Our target is the addiction module toxin RelE: MYRVFRSEWYEKKLEKLDKSEQERIIKFEQSLKIEPYNGRPLGYKFFREKKFDGKRVIFLVYEEHQSVFLITITNKKAQQHEIDLIKSNLEVYKEELEKRIKEL

Our binder is a nanobody, and it starts from this sequence: DVQLVESGGGLVQPGGSLRLSCAASGFTFSDYGMGWFRQAPGKEREFIGTIGKSTGTTWYAVSEKGRFTISRDNSKNTLYLQMNSLRPEDTAVYYCARKDSSKFPPHWAYWGQGTLVTVSS

This is the structural model for those sequences.
Amino acid sequence: MYRVFRSEWYEKKLEKLDKSEQERIIKFEQSLKIEPYNGRPLGYKFFREKKFDGKRVIFLVYEEHQSVFLITITNKKAQQHEIDLIKSNLEVYKEELEKRIKEL
Amino acid sequence: DVQLVESGGGLVQPGGSLRLSCAASGFTFSDYGMGWFRQAPGKEREFIGTIGKSTGTTWYAVSEKGRFTISRDNSKNTLYLQMNSLRPEDTAVYYCARKDSSKFPPHWAYWGQGTLVTVSS
């Protein structure tokens, strides 16, 4: 069973969604504990998206740590900019995840 | 005041190799993630790769896989880019950059002046 972590960016995006959207996305988060490769790849197997009515959850799968890191919630208009930013920060997310695992 | 100074650029033949250096000062180098970018004439600045703050996880743009290697020497406050199998399309001004760690996700906020690499026969 995988652990699921939220980035601060993701949490802020989630809080701004309506309650119905939040509930659907939180249910998806629980599914990632068992099915970490749910959704579709974004060029790499570990770098994934899941669609929710014009919005997309972007997440990273770390098989070596049995963990998923939820990075952000985008929309179609902003998605490529945010994807490019995530790609230029992949080492940051790995380091942050490893730090959080150590602190458990 | 943060300063980044690239060096090691020059003229090199196709298939050749070149090592770029980025001397850093004005901050605790080991506390920050670093990266390399380039800008060819008439094009937007292009991400090459990044290295984490300590002994550092690296990540490279897909287009650069296998040819370029980023490293750092924290005792010398220096970032490196080893470029192999150079092609004419690698001709560009190469920039080192430091992340702004006050924001999440970090943004690239500090830039050197660049060093020119020309790949031509």

The site lies mostly on RelE's helices: Glu8 and Trp9, then Asp84, Leu85 and the stretch from Lys87 to Tyr93, with Tyr44 contributed by a loop. Residues are numbered sequentially along each chain, not by an antibody scheme. The structures here are computed models, so every effect on binding is a prediction too.

The first design combines K53S in CDR2 with K99R in CDR3. We can assign no contacts to either lysine, because the starting nanobody cannot be placed reliably on RelE. Together, the mutations are predicted to stabilize the complex greatly. Ser53 makes no lasting contact, but Arg99 forms a hydrogen bond to the target's Asn89 and a salt bridge with Glu91, and rests against Val92. Arginine's broad guanidinium group can serve several partners at once, which may explain the gain, though this pair does not separate the two effects. We keep both, and this becomes the reference, the best design so far, on which further mutations are made.

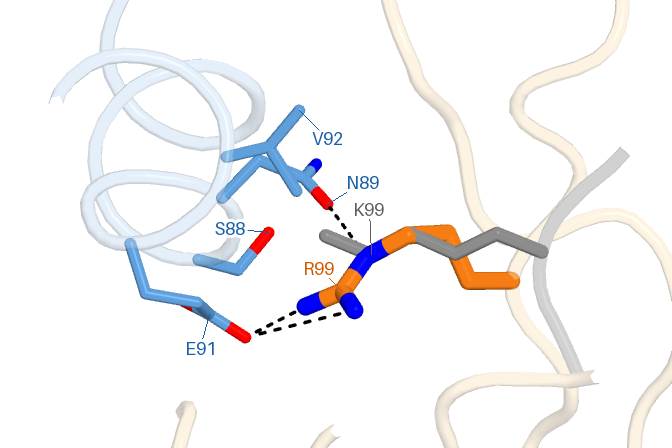
K99R beside RelE's Ser88, Asn89, Glu91 and Val92, with the old side chain gray, the new one orange and target residues blue. These views use one predicted model apiece and draw its polar contacts as dashes; the text follows the consensus of the predictions, so the two can differ.

Next come W59N and W108L. The binder's Trp59, in CDR2, lies against RelE's Glu91, while Trp108, in CDR3, touches and hydrogen-bonds to RelE's Ser88. This pair is predicted to destabilize the complex severely. The nanobody sits differently, and neither replacement holds a contact. Probably the smaller side chains cannot cover the surface that the indole rings did.

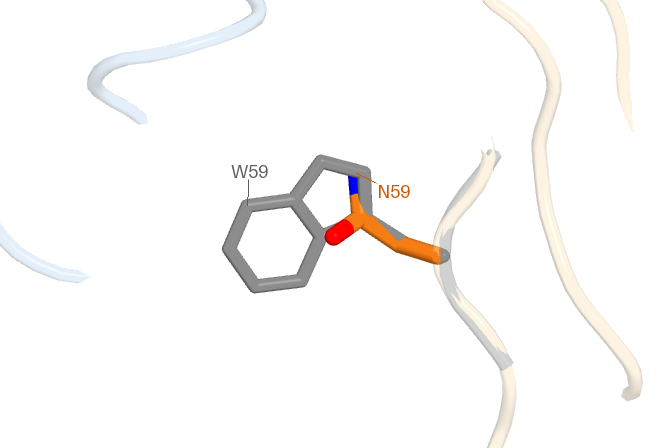
W59N, with the old binder superimposed on the new pose and no target residue near enough to draw.

Now take R99Q with H107P, changing the arginine that engages RelE's Asn89, Glu91 and Val92, and a CDR3 histidine that touches its Leu85. The prediction is a strongly destabilized complex, with no dependable binding geometry. Glutamine lacks the charge and proline restricts the backbone, so either could be responsible.

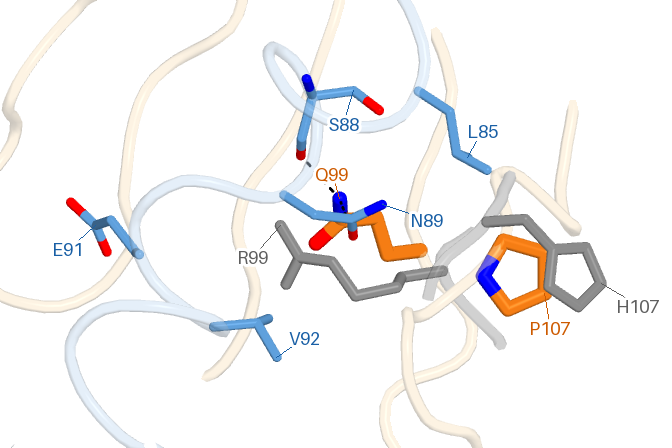
R99Q and H107P near the target's Leu85, Ser88, Asn89, Glu91 and Val92.

R99K with P106F alters that same arginine and a CDR3 proline. Pro106 nestles against RelE's Asn89, Val92 and Tyr93, and its backbone hydrogen-bonds to Asn89. These mutations are predicted to destabilize the complex greatly, and no clear arrangement emerges. Lysine keeps the charge but has less hydrogen-bonding reach, while phenylalanine may crowd the proline's niche.

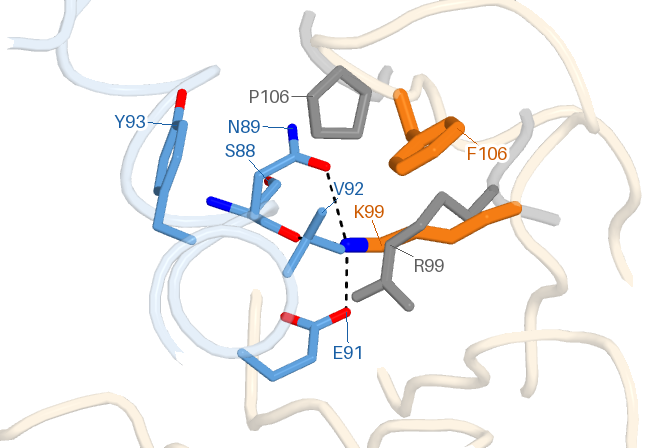
R99K and P106F with the target's Ser88, Asn89, Glu91, Val92 and Tyr93.

On either side of that proline, P105L and H107A replace the residues touching RelE's Trp9 and Leu85, respectively. A large destabilization is predicted. The nanobody has no settled position, perhaps because this stretch of CDR3 loses its shape, though we cannot divide the blame.

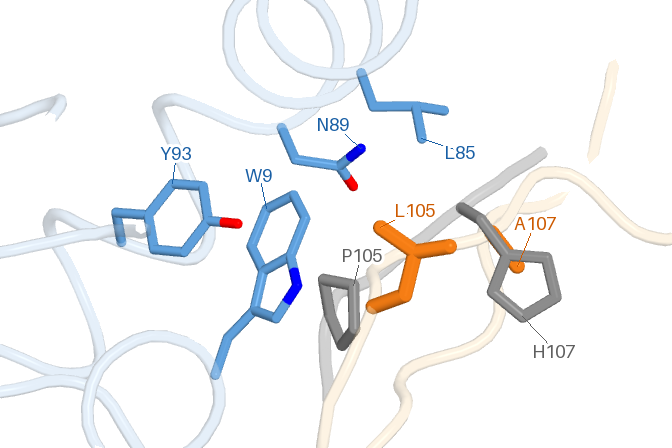
P105L and H107A alongside RelE's Trp9, Leu85, Asn89 and Tyr93.

What about a single mutation, P106D, at the proline facing the target's Asn89, Val92 and Tyr93? It is predicted to destabilize the complex sharply, leaving no trustworthy contacts to inspect. Aspartate frees the backbone and brings a charge toward largely nonpolar neighbors, and both are plausible costs.

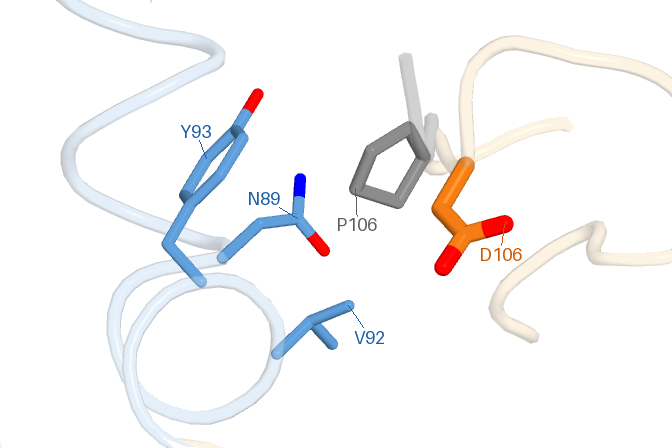
P106D overlaid on the reference pose, with RelE's Asn89, Val92 and Tyr93.

One position earlier, P105M replaces the proline resting on RelE's Trp9. The complex is predicted to be far less stable, and its geometry becomes uncertain. Methionine is hydrophobic too, so the proline's compact, rigid ring seems to be what matters.

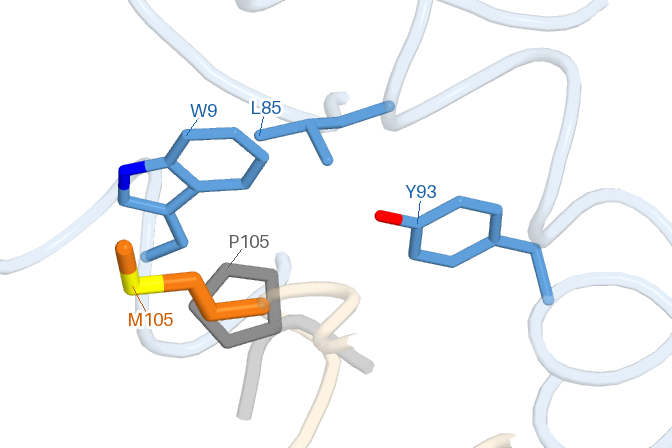
P105M near the target's Trp9, Leu85 and Tyr93.

With R99Y, an aromatic ring replaces the arginine that reaches RelE's Asn89, Glu91 and Val92. This is predicted to destabilize the complex heavily, with no convincing placement. Tyrosine cannot form the salt bridge, and its stiff ring may fit poorly where a flexible chain lay.

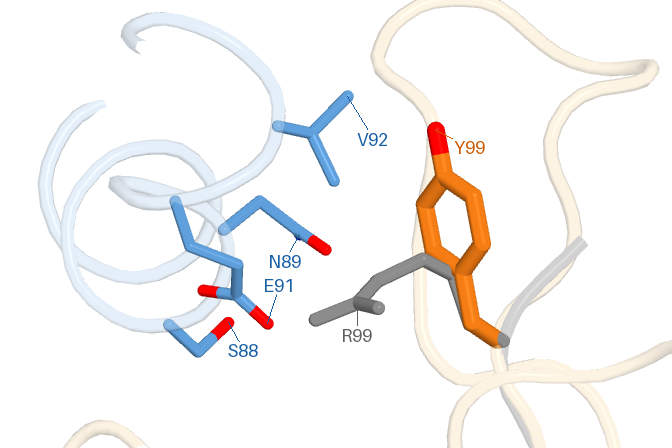
R99Y overlaid on the reference pose, with RelE's Ser88, Asn89, Glu91 and Val92.

S101I changes a CDR3 serine that has no persistent contact with the target. The predicted effect is a large destabilization, and the nanobody can no longer be positioned with confidence. Contacts do not explain this, although a branched hydrophobic residue might disturb the loop's conformation.

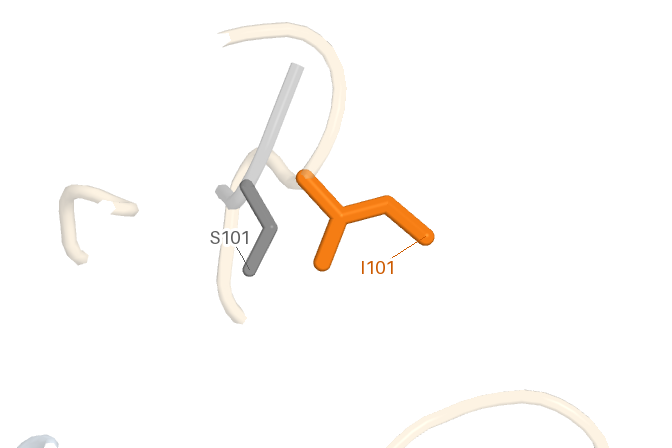
S101I, with no target residue within drawing range.

Back in CDR2, W59Y exchanges the tryptophan lying on RelE's Glu91 for another aromatic residue. It is predicted to destabilize the complex. Tyr59 still touches Glu91 and also reaches the target's Leu90, so the contacts alone give no explanation. The larger indole may simply cover this patch better.

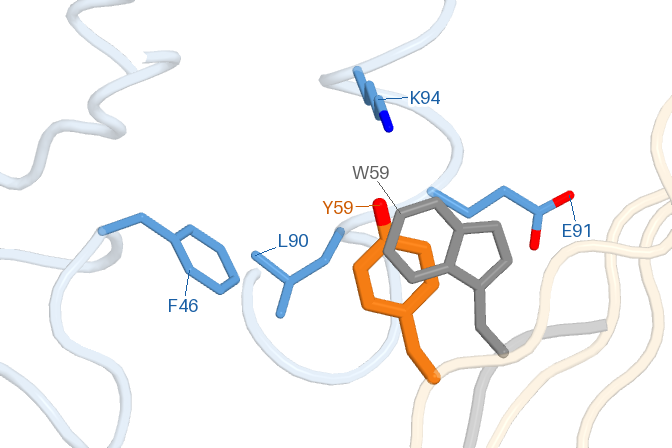
W59Y among the target's Phe46, Leu90, Glu91 and Lys94.

P105E puts glutamate in place of the proline next to RelE's Trp9. Here the complex is predicted to be greatly destabilized, with no well-defined binding mode. A charged chain fares as poorly as methionine, which again suggests a need for the proline ring.

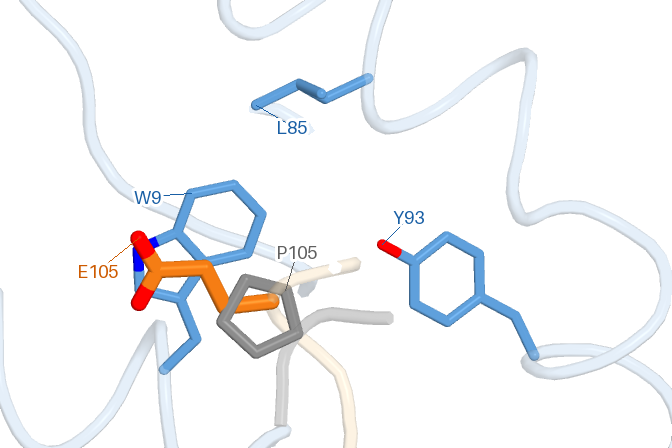
P105E beside RelE's Trp9, Leu85 and Tyr93.

R99N gives us a short amide where arginine meets the target's Asn89, Glu91 and Val92. This mutation is predicted to destabilize the complex. Asn99 keeps the hydrogen bond to Asn89 but loses the other partners. Elsewhere, the binder's Thr50 loses its hydrogen bond to RelE's Glu91, and the binder's Phe104 leaves RelE's Trp9. Arginine's length and charge therefore seem to support neighboring contacts as well as its own.

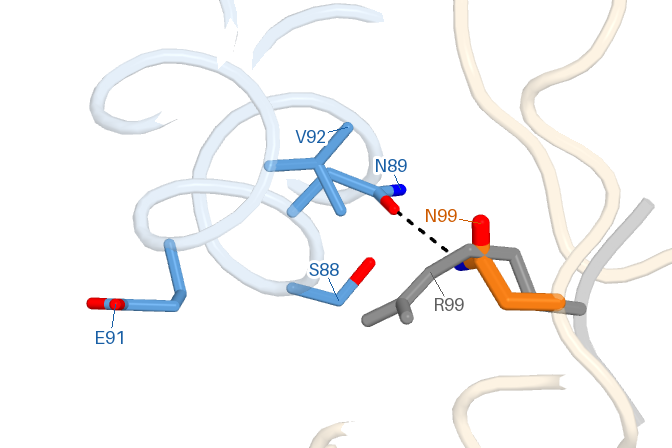
R99N with the target's Ser88, Asn89, Glu91 and Val92.

F104A trims a CDR3 phenylalanine that touches RelE's Ser7, Trp9 and Tyr93 down to a methyl group. This mutation is predicted to stabilize the complex. Ala104 touches the target's Glu8, and the neighboring Pro105 gains a contact with the target's Leu85. Perhaps the bulky ring, for all its contacts, keeps the loop from settling closely. We carry F104A forward with K53S and K99R as the new reference.

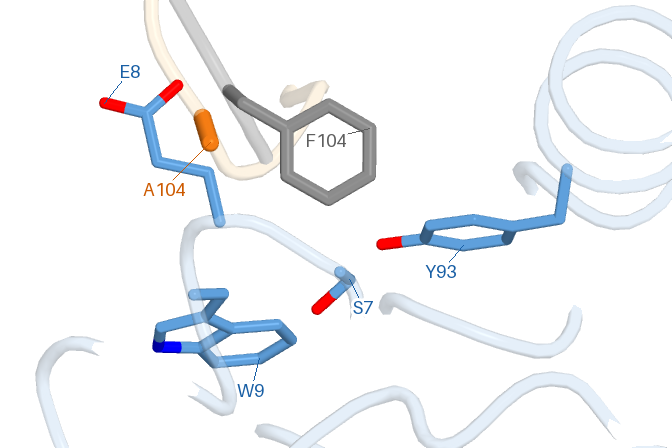
F104A near RelE's Ser7, Glu8, Trp9 and Tyr93.

On that background, T57I changes a CDR2 threonine with no regular partner on RelE. Predicted stability is essentially unchanged. Isoleucine finds no partner either, so its extra hydrophobic surface presumably goes unused, and the reference keeps threonine.

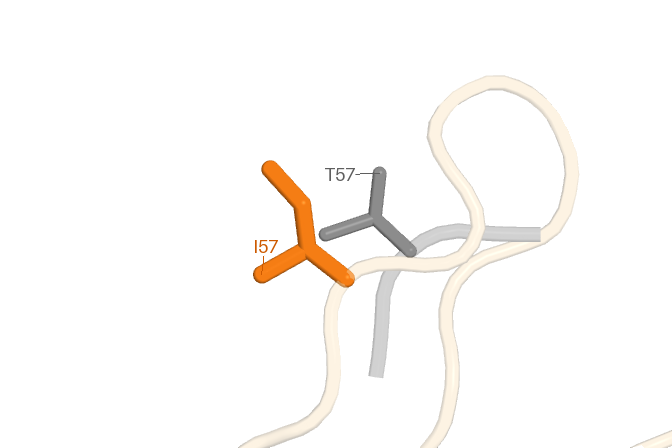
T57I, with no RelE residue close enough to show.

P106V places a small hydrophobic side chain where proline meets the target's Asn89, Val92 and Tyr93. It is predicted to destabilize the complex severely, and no reliable fit is found. Since valine and aspartate are both costly, the likely common cause is loss of proline's shape and backbone constraint.

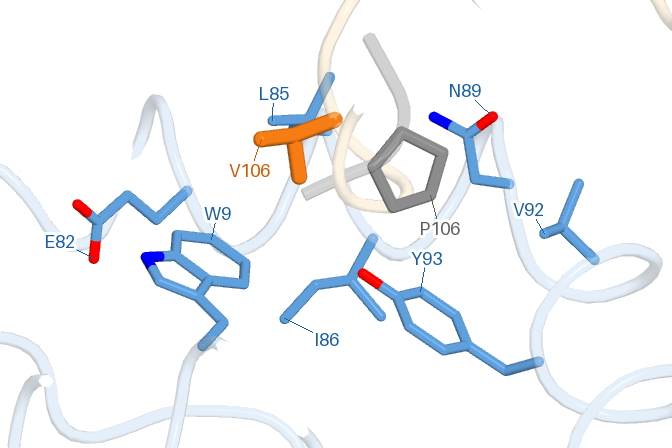
P106V overlaid on the reference pose, with RelE's Trp9, Glu82, Leu85, Ile86, Asn89, Val92 and Tyr93.

Now consider W59Y with R99K. In this reference, Trp59 touches RelE's Leu90 and Glu91, and Arg99 still engages its Asn89, Glu91 and Val92. The prediction is a much less stable complex of uncertain structure. W59Y was already costly alone, and lysine probably adds to the loss, suggesting that aromaticity and charge are not enough.

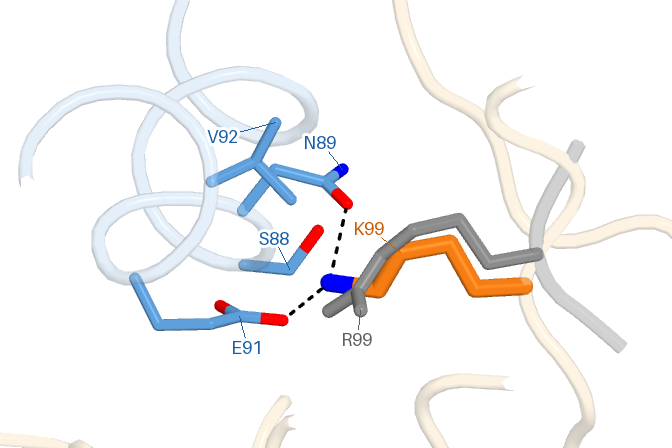
R99K next to the target's Ser88, Asn89, Glu91 and Val92.

T57L with P106Y changes the unengaged threonine and the proline seated against RelE's Asn89, Val92 and Tyr93. Together they are predicted to destabilize the complex greatly, leaving the nanobody's placement unresolved. The proline is the likelier cause, given its other substitutions and the tolerance of isoleucine at 57, though neither mutation is tested alone.

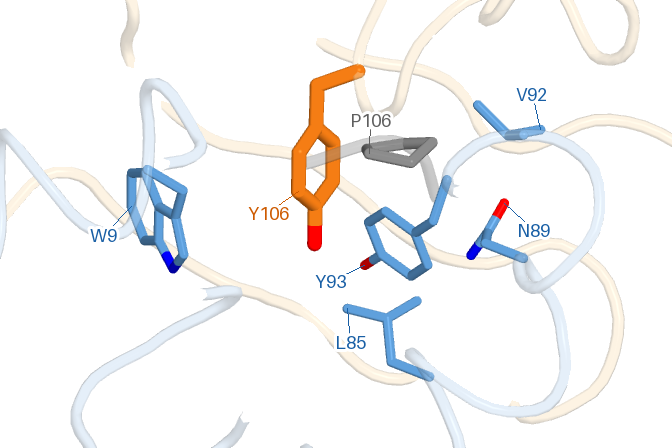
P106Y with RelE's Trp9, Leu85, Asn89, Val92 and Tyr93.

The best design overall thus carries K53S, K99R and F104A. Its complex is predicted to be far more stable than the starting one, with moderate confidence in the modeled interface. Here is its sequence: DVQLVESGGGLVQPGGSLRLSCAASGFTFSDYGMGWFRQAPGKEREFIGTIGSSTGTTWYAVSEKGRFTISRDNSKNTLYLQMNSLRPEDTAVYYCARRDSSKAPPHWAYWGQGTLVTVSS

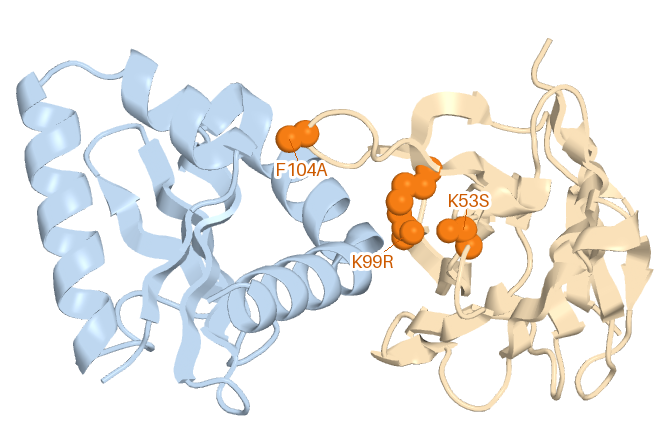
The whole final complex, with RelE pale blue, the nanobody pale orange and side chains that differ from the start as orange spheres.

So what does RelE want from a binder? The predictions favor arginine at binder position 99, long and charged enough to span the target's Asn89, Glu91 and Val92. They favor a small residue, alanine, at 104, followed by rigid prolines at 105 and 106 against the target's Trp9, Leu85, Asn89, Val92 and Tyr93. At 59, they prefer tryptophan's broad ring over the target's Leu90 and Glu91. The binder's His107 and Trp108 meet RelE's Leu85 and Ser88 and look worth keeping, although they are changed only in pairs.

Around this core, the binder's Thr50 hydrogen-bonds to RelE's Glu91. In the framework, Phe37 and Phe47 touch RelE's Ser88, Val62 touches its Tyr44, and Glu44 sits near the like charge of its Asp84, but none of these positions is tested. The predictions argue against replacing the arginine or either proline, restoring bulk at 104, or putting isoleucine in place of Ser101, a residue that seems to matter even without a steady contact.